# Fitting a helical minibinder to the loops of a cupin

A site made mostly of loops poses a mixed chemical problem: a binder must cover exposed nonpolar side chains without stranding the polar groups between them. The target here was such a site on a cupin from Armatimonadota, possibly a single domain of the full protein, and the binder had 89 residues. All structures and effects on binding were computed, and none was measured.

Target sequence: MDAKAYCWTDVEEDSPIALLTRRKIQGEQILLANVRLTEGCHVALHQHVSEQMAILVTGHVRWTIGADGDPAQYQLEMRGGEVLHLPSLIWHGVDALADTHFIDVLSPPGAMGVDSQKS

Starting binder: NNNAYAYADGESYAKMLKTKIYKKAFKKILEAAEKEGFDEEDAKEAKELAEEMSAEESEKFFEVHEEEISKPGANVKVAKEMLEYLKKR

The binder's helix 1 lay across target Glu28, Pro108, Val49 and Leu89, while helix 3 and the residues after it met target Gln47, Val49, Trp91, Ala111 and Ser116. Each variant was made from, and compared with, the best design at the time, called the parent.

## Glu28, Val49 and Ala111 on the target

The first change, Glu11Tyr, replaced a helix 1 residue that only grazed target Glu28. The variant was predicted to be about as good a binder as the parent. The tyrosine found no steady partner, and binder Ala14 lost touch with Glu28, suggesting that this edge contributed little.

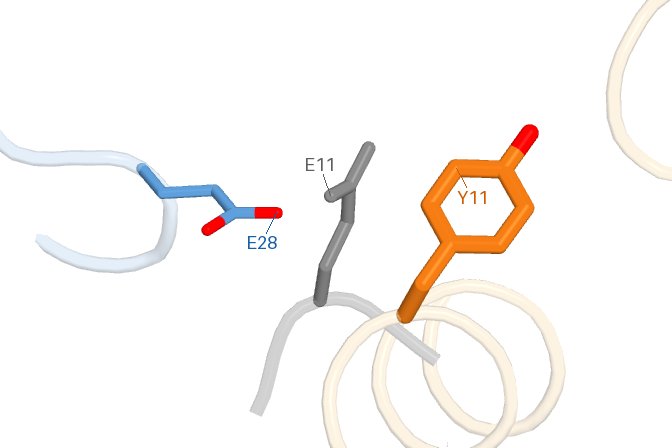
Glu11Tyr near target Glu28, with the old side chain gray, the new one orange and target residues blue. The close-ups each come from a single predicted structure, whose polar contacts are dashed; only those that persist from model to model count as bonds in the text.

Phe62Met altered a helix 3 residue that rested against target Val49. The change was predicted to leave the binder holding the target far more tightly, and this variant became the parent. Methionine touched the same valine, so the gain probably came from fit: a flexible, unbranched chain can settle around a neighbor in ways a rigid ring cannot.

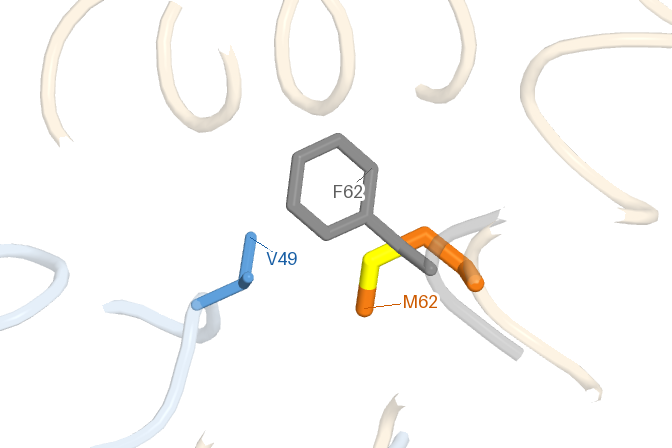
Phe62Met beside target Val49.

Binder Glu66 lay against target Gly110 and Ala111 and hydrogen-bonded to the Ala111 backbone. Introduced here, Glu66Met impaired predicted binding and was dropped. Methionine kept the packing, and binder Lys71 reached target Ser116, but the hydrogen bond was gone. The exposed backbone probably preferred a polar partner.

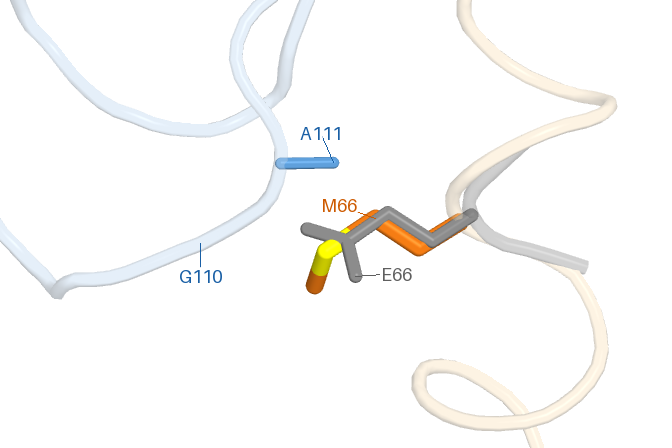
Glu66Met with target Gly110 and Ala111.

Glu11Tyr was then made in the Met62 parent, where the glutamate still just brushed target Glu28. Its computed effect on binding was essentially null. The ring again made no lasting contact, and the parent was retained.

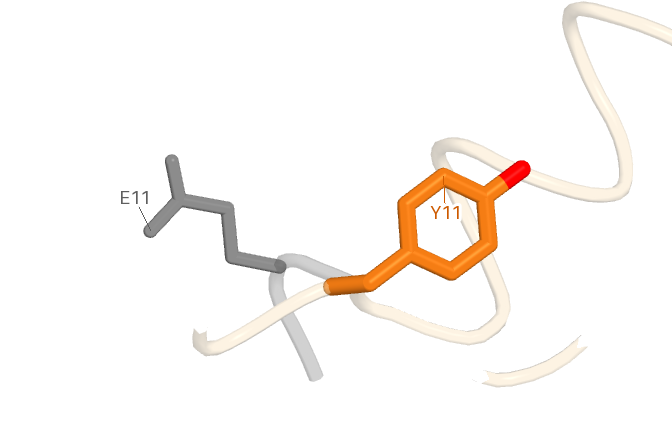
Glu11Tyr, with the old binder laid onto the new pose and no target residue close enough to draw.

## The end of helix 3 and its neighbors

Ile69Val shortened a binder residue whose backbone hydrogen-bonded to target Gln47. The variant was a worse predicted binder than the parent and was set aside. That bond survived, but binder Ile29 lost contact with target Leu89. The larger isoleucine may have supported the binder's own packing, although the contacts did not establish a cause.

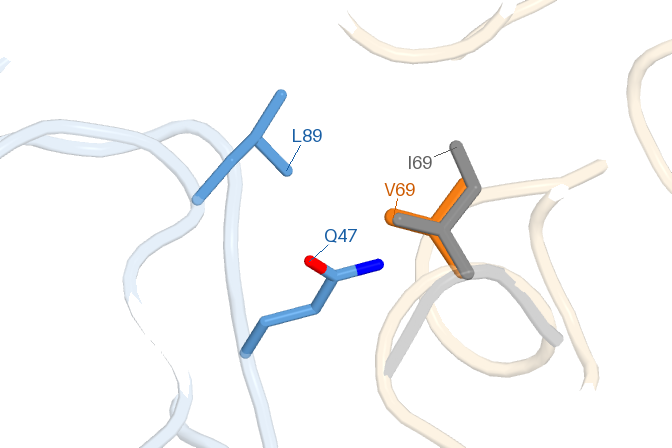
Ile69Val with target Gln47 and Leu89.

Asn75Gln lengthened a helix 4 residue that hydrogen-bonded to target Gln47. In the prediction, it left the binder gripping the target more tightly, and the parent now carried Phe62Met + Asn75Gln. The glutamine gave up the hydrogen bond and only skimmed target Trp91, so the contacts did not explain the gain. Binder Ile29 again parted from target Leu89, making that separation an unconvincing explanation for the Ile69Val result.

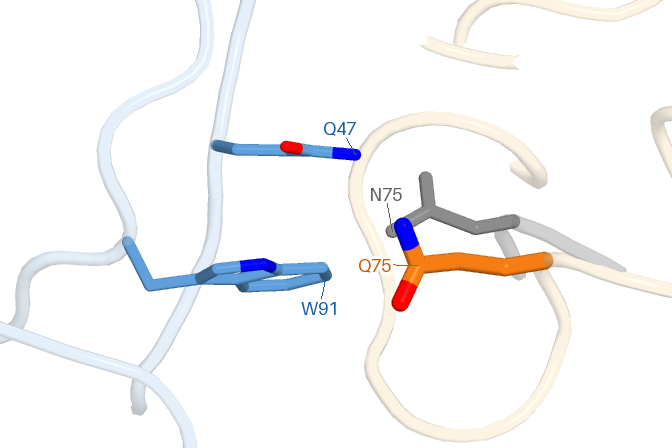
Asn75Gln with target Gln47 and Trp91.

Glu67Lys reversed the charge of a binder residue lying against target Ser116. The change had no clear effect on modelled binding and was not kept. Lysine held the contact while approaching the like charge of target Lys118, and binder Ala14 slipped off target Glu28. The position was probably exposed enough to accept either charge.

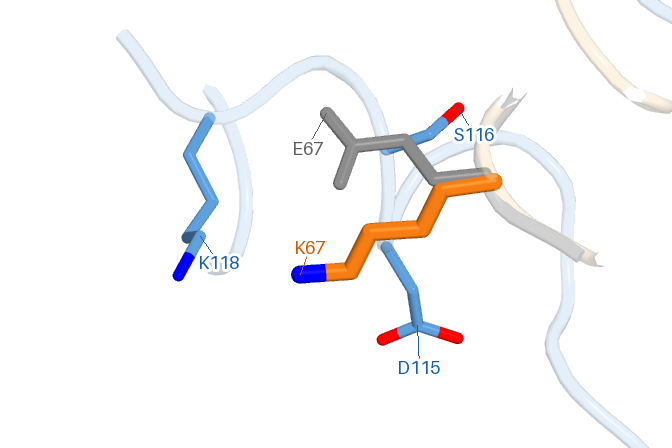
Glu67Lys near target Asp115, Ser116 and Lys118.

Binder Ser70 hydrogen-bonded to target Gln47, backbone to backbone, and also to target Ser116. The predicted effect of Ser70Ile on binding was unfavorable, so serine stayed. Isoleucine preserved the backbone bond and leaned on target Ala111 and Ser116, but the hydrogen bond to Ser116 disappeared, as did binder Glu67's contact there. Branched, nonpolar bulk was apparently a poor exchange for a small hydroxyl.

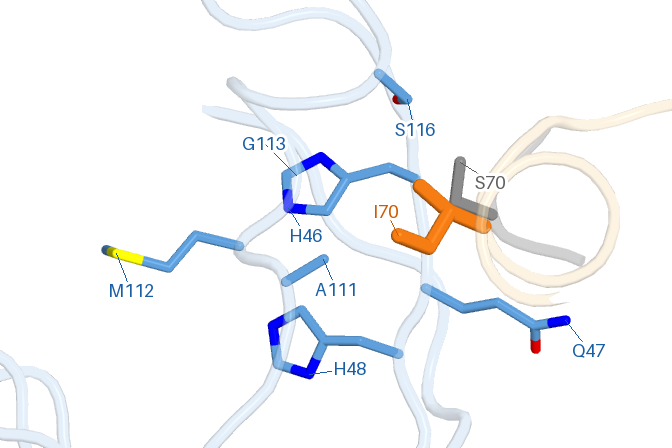
Ser70Ile among target His46, Gln47, His48, Ala111, Met112, Gly113 and Ser116.

Glu67Gln removed the charge from the binder's other contact with target Ser116. This variant was expected to bind about as well as the parent, which remained in place. Glutamine kept the contact, again suggesting that charge mattered little here. Elsewhere, binder Glu11 moved away from target Glu28, and binder Glu66 lost its hydrogen bond to target Ala111 without evident cost.

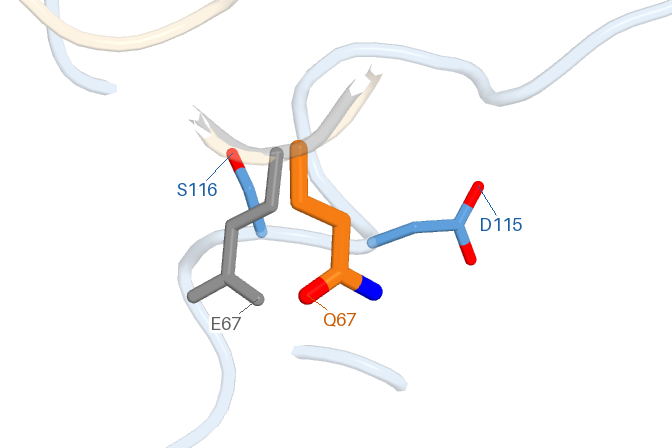
Glu67Gln near target Asp115 and Ser116.

Glu66Met was repeated in the parent carrying Gln75, where the glutamate touched target Ala111 and bonded to its backbone. By the calculation, the binder held the target less tightly, and the change was discarded. Methionine again kept the packing without the bond. Because the Glu67Gln variant had tolerated losing that bond, some of the penalty may have come from placing a nonpolar chain beside polar backbone.

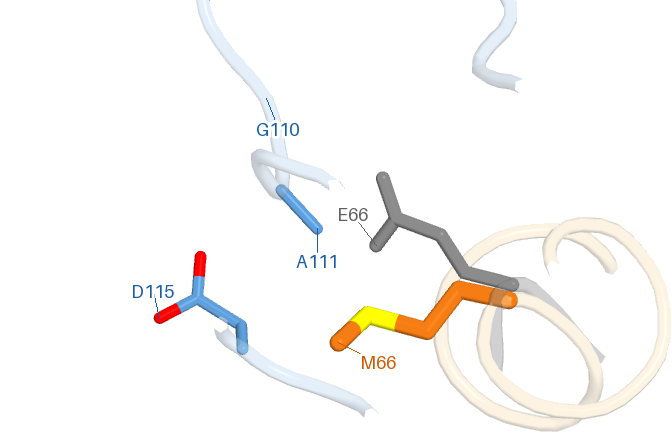
Glu66Met with target Gly110, Ala111 and Asp115.

## The Val49 and Leu89 patch

Binder Ala25, in helix 1, sat against target Val49. Introducing Ala25Glu severely impaired predicted binding, and the variant was abandoned. It could not be placed reliably on the target, so its contacts were unknown. A longer, charged side chain probably could neither fit nor stay hydrated against this nonpolar patch.

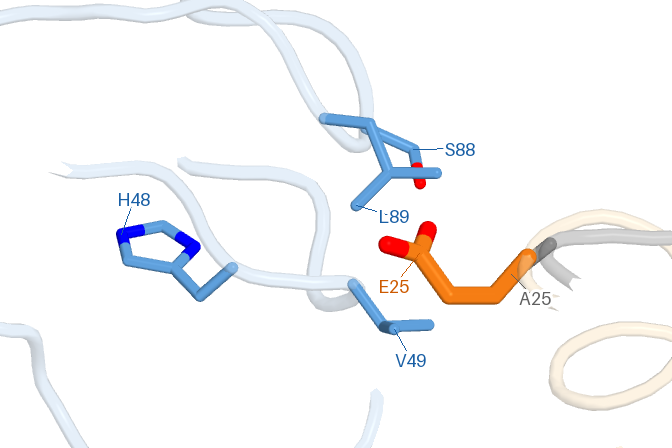
Ala25Glu laid onto the earlier design's pose, with target His48, Val49, Ser88 and Leu89.

Lys28Asp shortened and reversed the charge of a binder residue that lay along target Leu89. The computed effect on binding was roughly neutral, and the parent was unchanged. Aspartate scarcely reached the leucine, suggesting that the lysine's contact had been dispensable.

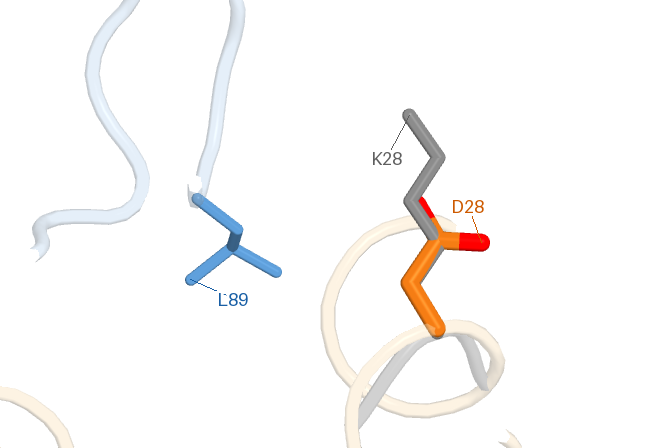
Lys28Asp beside target Leu89.

Met62Tyr put a ring back at the helix 3 position touching target Val49. The variant was predicted to be a far worse binder than the parent, so methionine stayed. Tyrosine touched Val49 and hydrogen-bonded to its backbone. Binder Lys28 and Lys71 also gained bonds to the backbones of target Ser88 and Ser116, respectively, while binder Ala14 left target Glu28. Together with the phenylalanine result, this suggested that an aromatic ring fitted poorly here, and that added hydrogen bonds could not compensate.

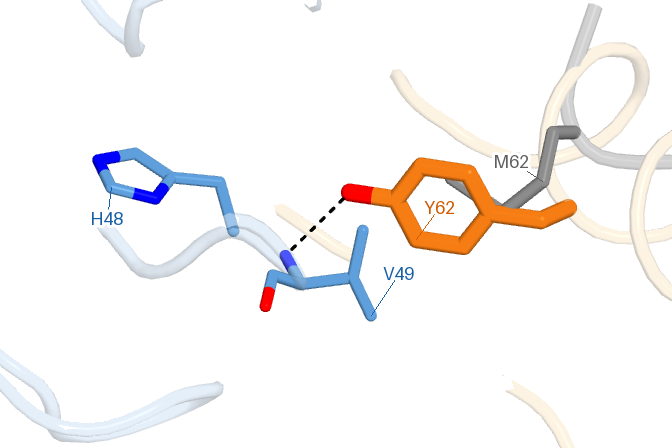
Met62Tyr with target His48 and Val49.

## Along helix 1

Glu11Asp shortened the binder carboxylate that sat near the like charge of target Glu28. The binder was predicted to hold the target about as tightly as before, and the change was not adopted. Aspartate had no steady target contact, while binder Ile29 regained target Leu89. Any repulsion it relieved had probably been weak.

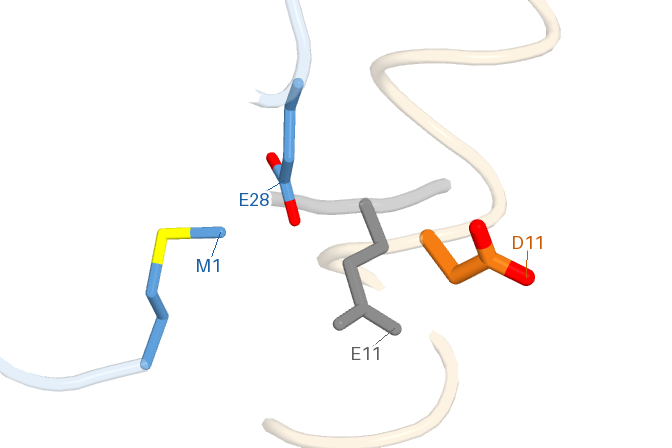
Glu11Asp with target Met1 and Glu28.

Ala25Ser added a hydroxyl to the binder alanine facing target Val49. It had no appreciable effect on predicted binding, and alanine was retained. Serine maintained the contact. Set beside Ala25Glu, this suggested that the position tolerated some polarity in a small, uncharged residue.

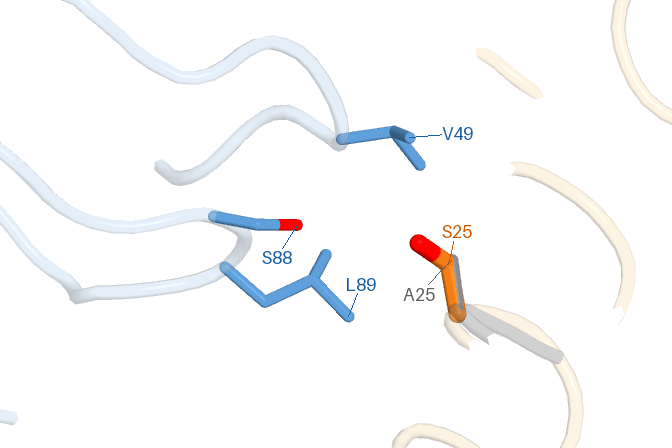
Ala25Ser with target Val49, Ser88 and Leu89.

Lys18Ala trimmed a binder side chain that rested on target Pro108. Its modelled effect on binding was unfavorable, and it was not carried forward. Alanine still touched the proline and binder Tyr22 joined it, but binder Glu11 drew away from target Glu28 and binder Glu66 lost its bond to target Ala111. Lysine's long hydrocarbon stem may have covered the proline ring better and helped seat the binder.

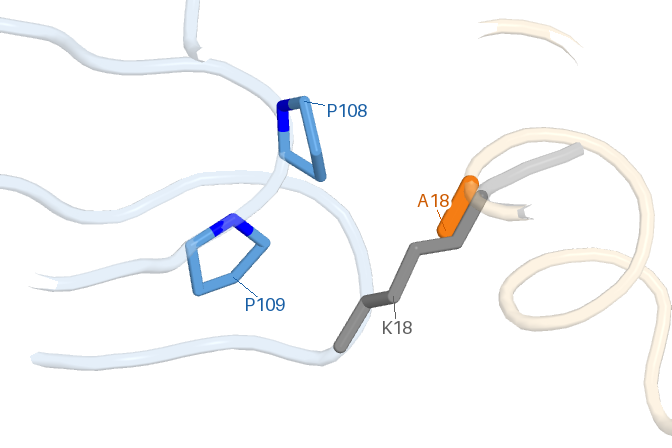
Lys18Ala with target Pro108 and Pro109.

Glu11Tyr was revisited in the current parent, whose glutamate lay close to target Glu28. The variant was computed to be about as good a binder as that parent and did not replace it. Tyrosine removed the like-charge pairing but once more found no stable contact.

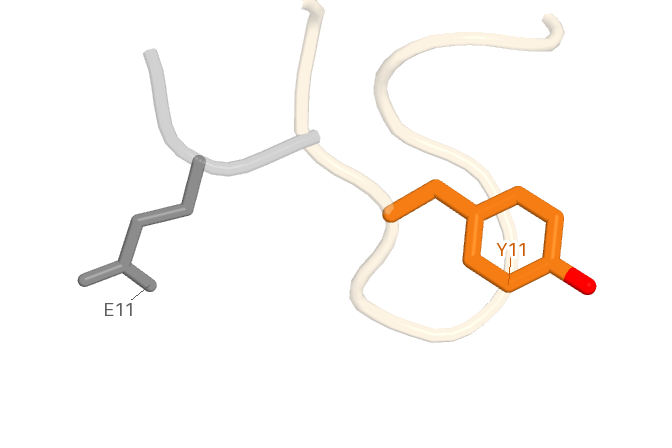
Glu11Tyr, with the old binder laid onto the new pose and no target residue within drawing range.

Glu11Gln swapped the same carboxylate near target Glu28 for a neutral amide. Predicted binding remained about as tight, and the parent stood. Glutamine made no persistent contact either, consistent with a position on the solvent-exposed rim.

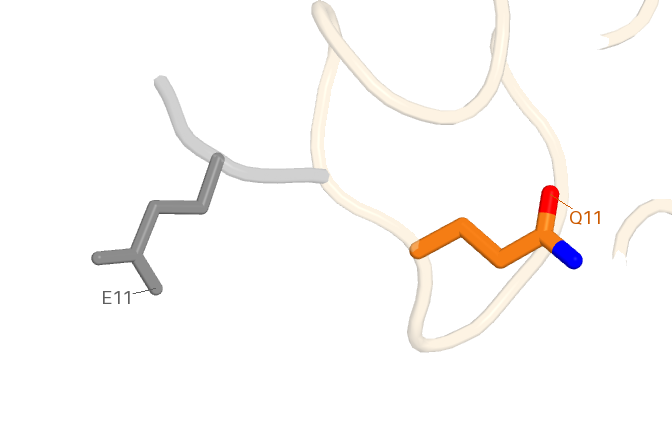
Glu11Gln, with the old binder laid onto the new pose and no target residue near enough to show.

## The interface as a whole

The best design was Phe62Met + Asn75Gln. It was predicted to bind far better than the starting binder, with a confidently modelled interface.

Final binder: NNNAYAYADGESYAKMLKTKIYKKAFKKILEAAEKEGFDEEDAKEAKELAEEMSAEESEKFMEVHEEEISKPGAQVKVAKEMLEYLKKR

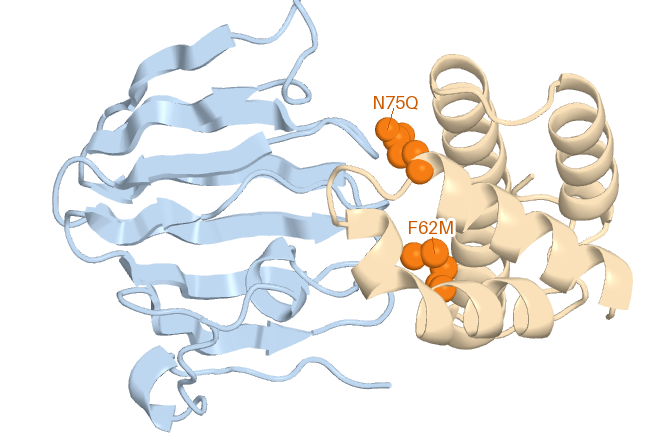
The final complex, with the target pale blue, the binder pale orange and the side chains that differ from the start as orange spheres.

The predictions favored a close fit around target Val49 above all: flexible methionine at binder position 62, and small, uncharged alanine or serine at 25. Aromatic rings at 62 and glutamate at 25 were the choices most strongly disfavored. Against target Pro108, the long lysine at binder position 18 was preferred to alanine.

Toward the end of helix 3, the predictions favored polar side chains able to hydrogen-bond, namely Glu66 against the target's Ala111 backbone and Ser70 against its Ser116, over the nonpolar replacements tried. Binder positions 69 and 70 held target Gln47 through their backbones, with isoleucine preferred to valine at 69. Glutamine was favored over asparagine at 75, for reasons that remained unclear. Binder Ala14, Ile21, Tyr22 and Pro72 also touched the target but were never varied. Binder positions 11, 28 and 67 accepted every substitution tried with little predicted effect, making them the likeliest places to adjust surface charge.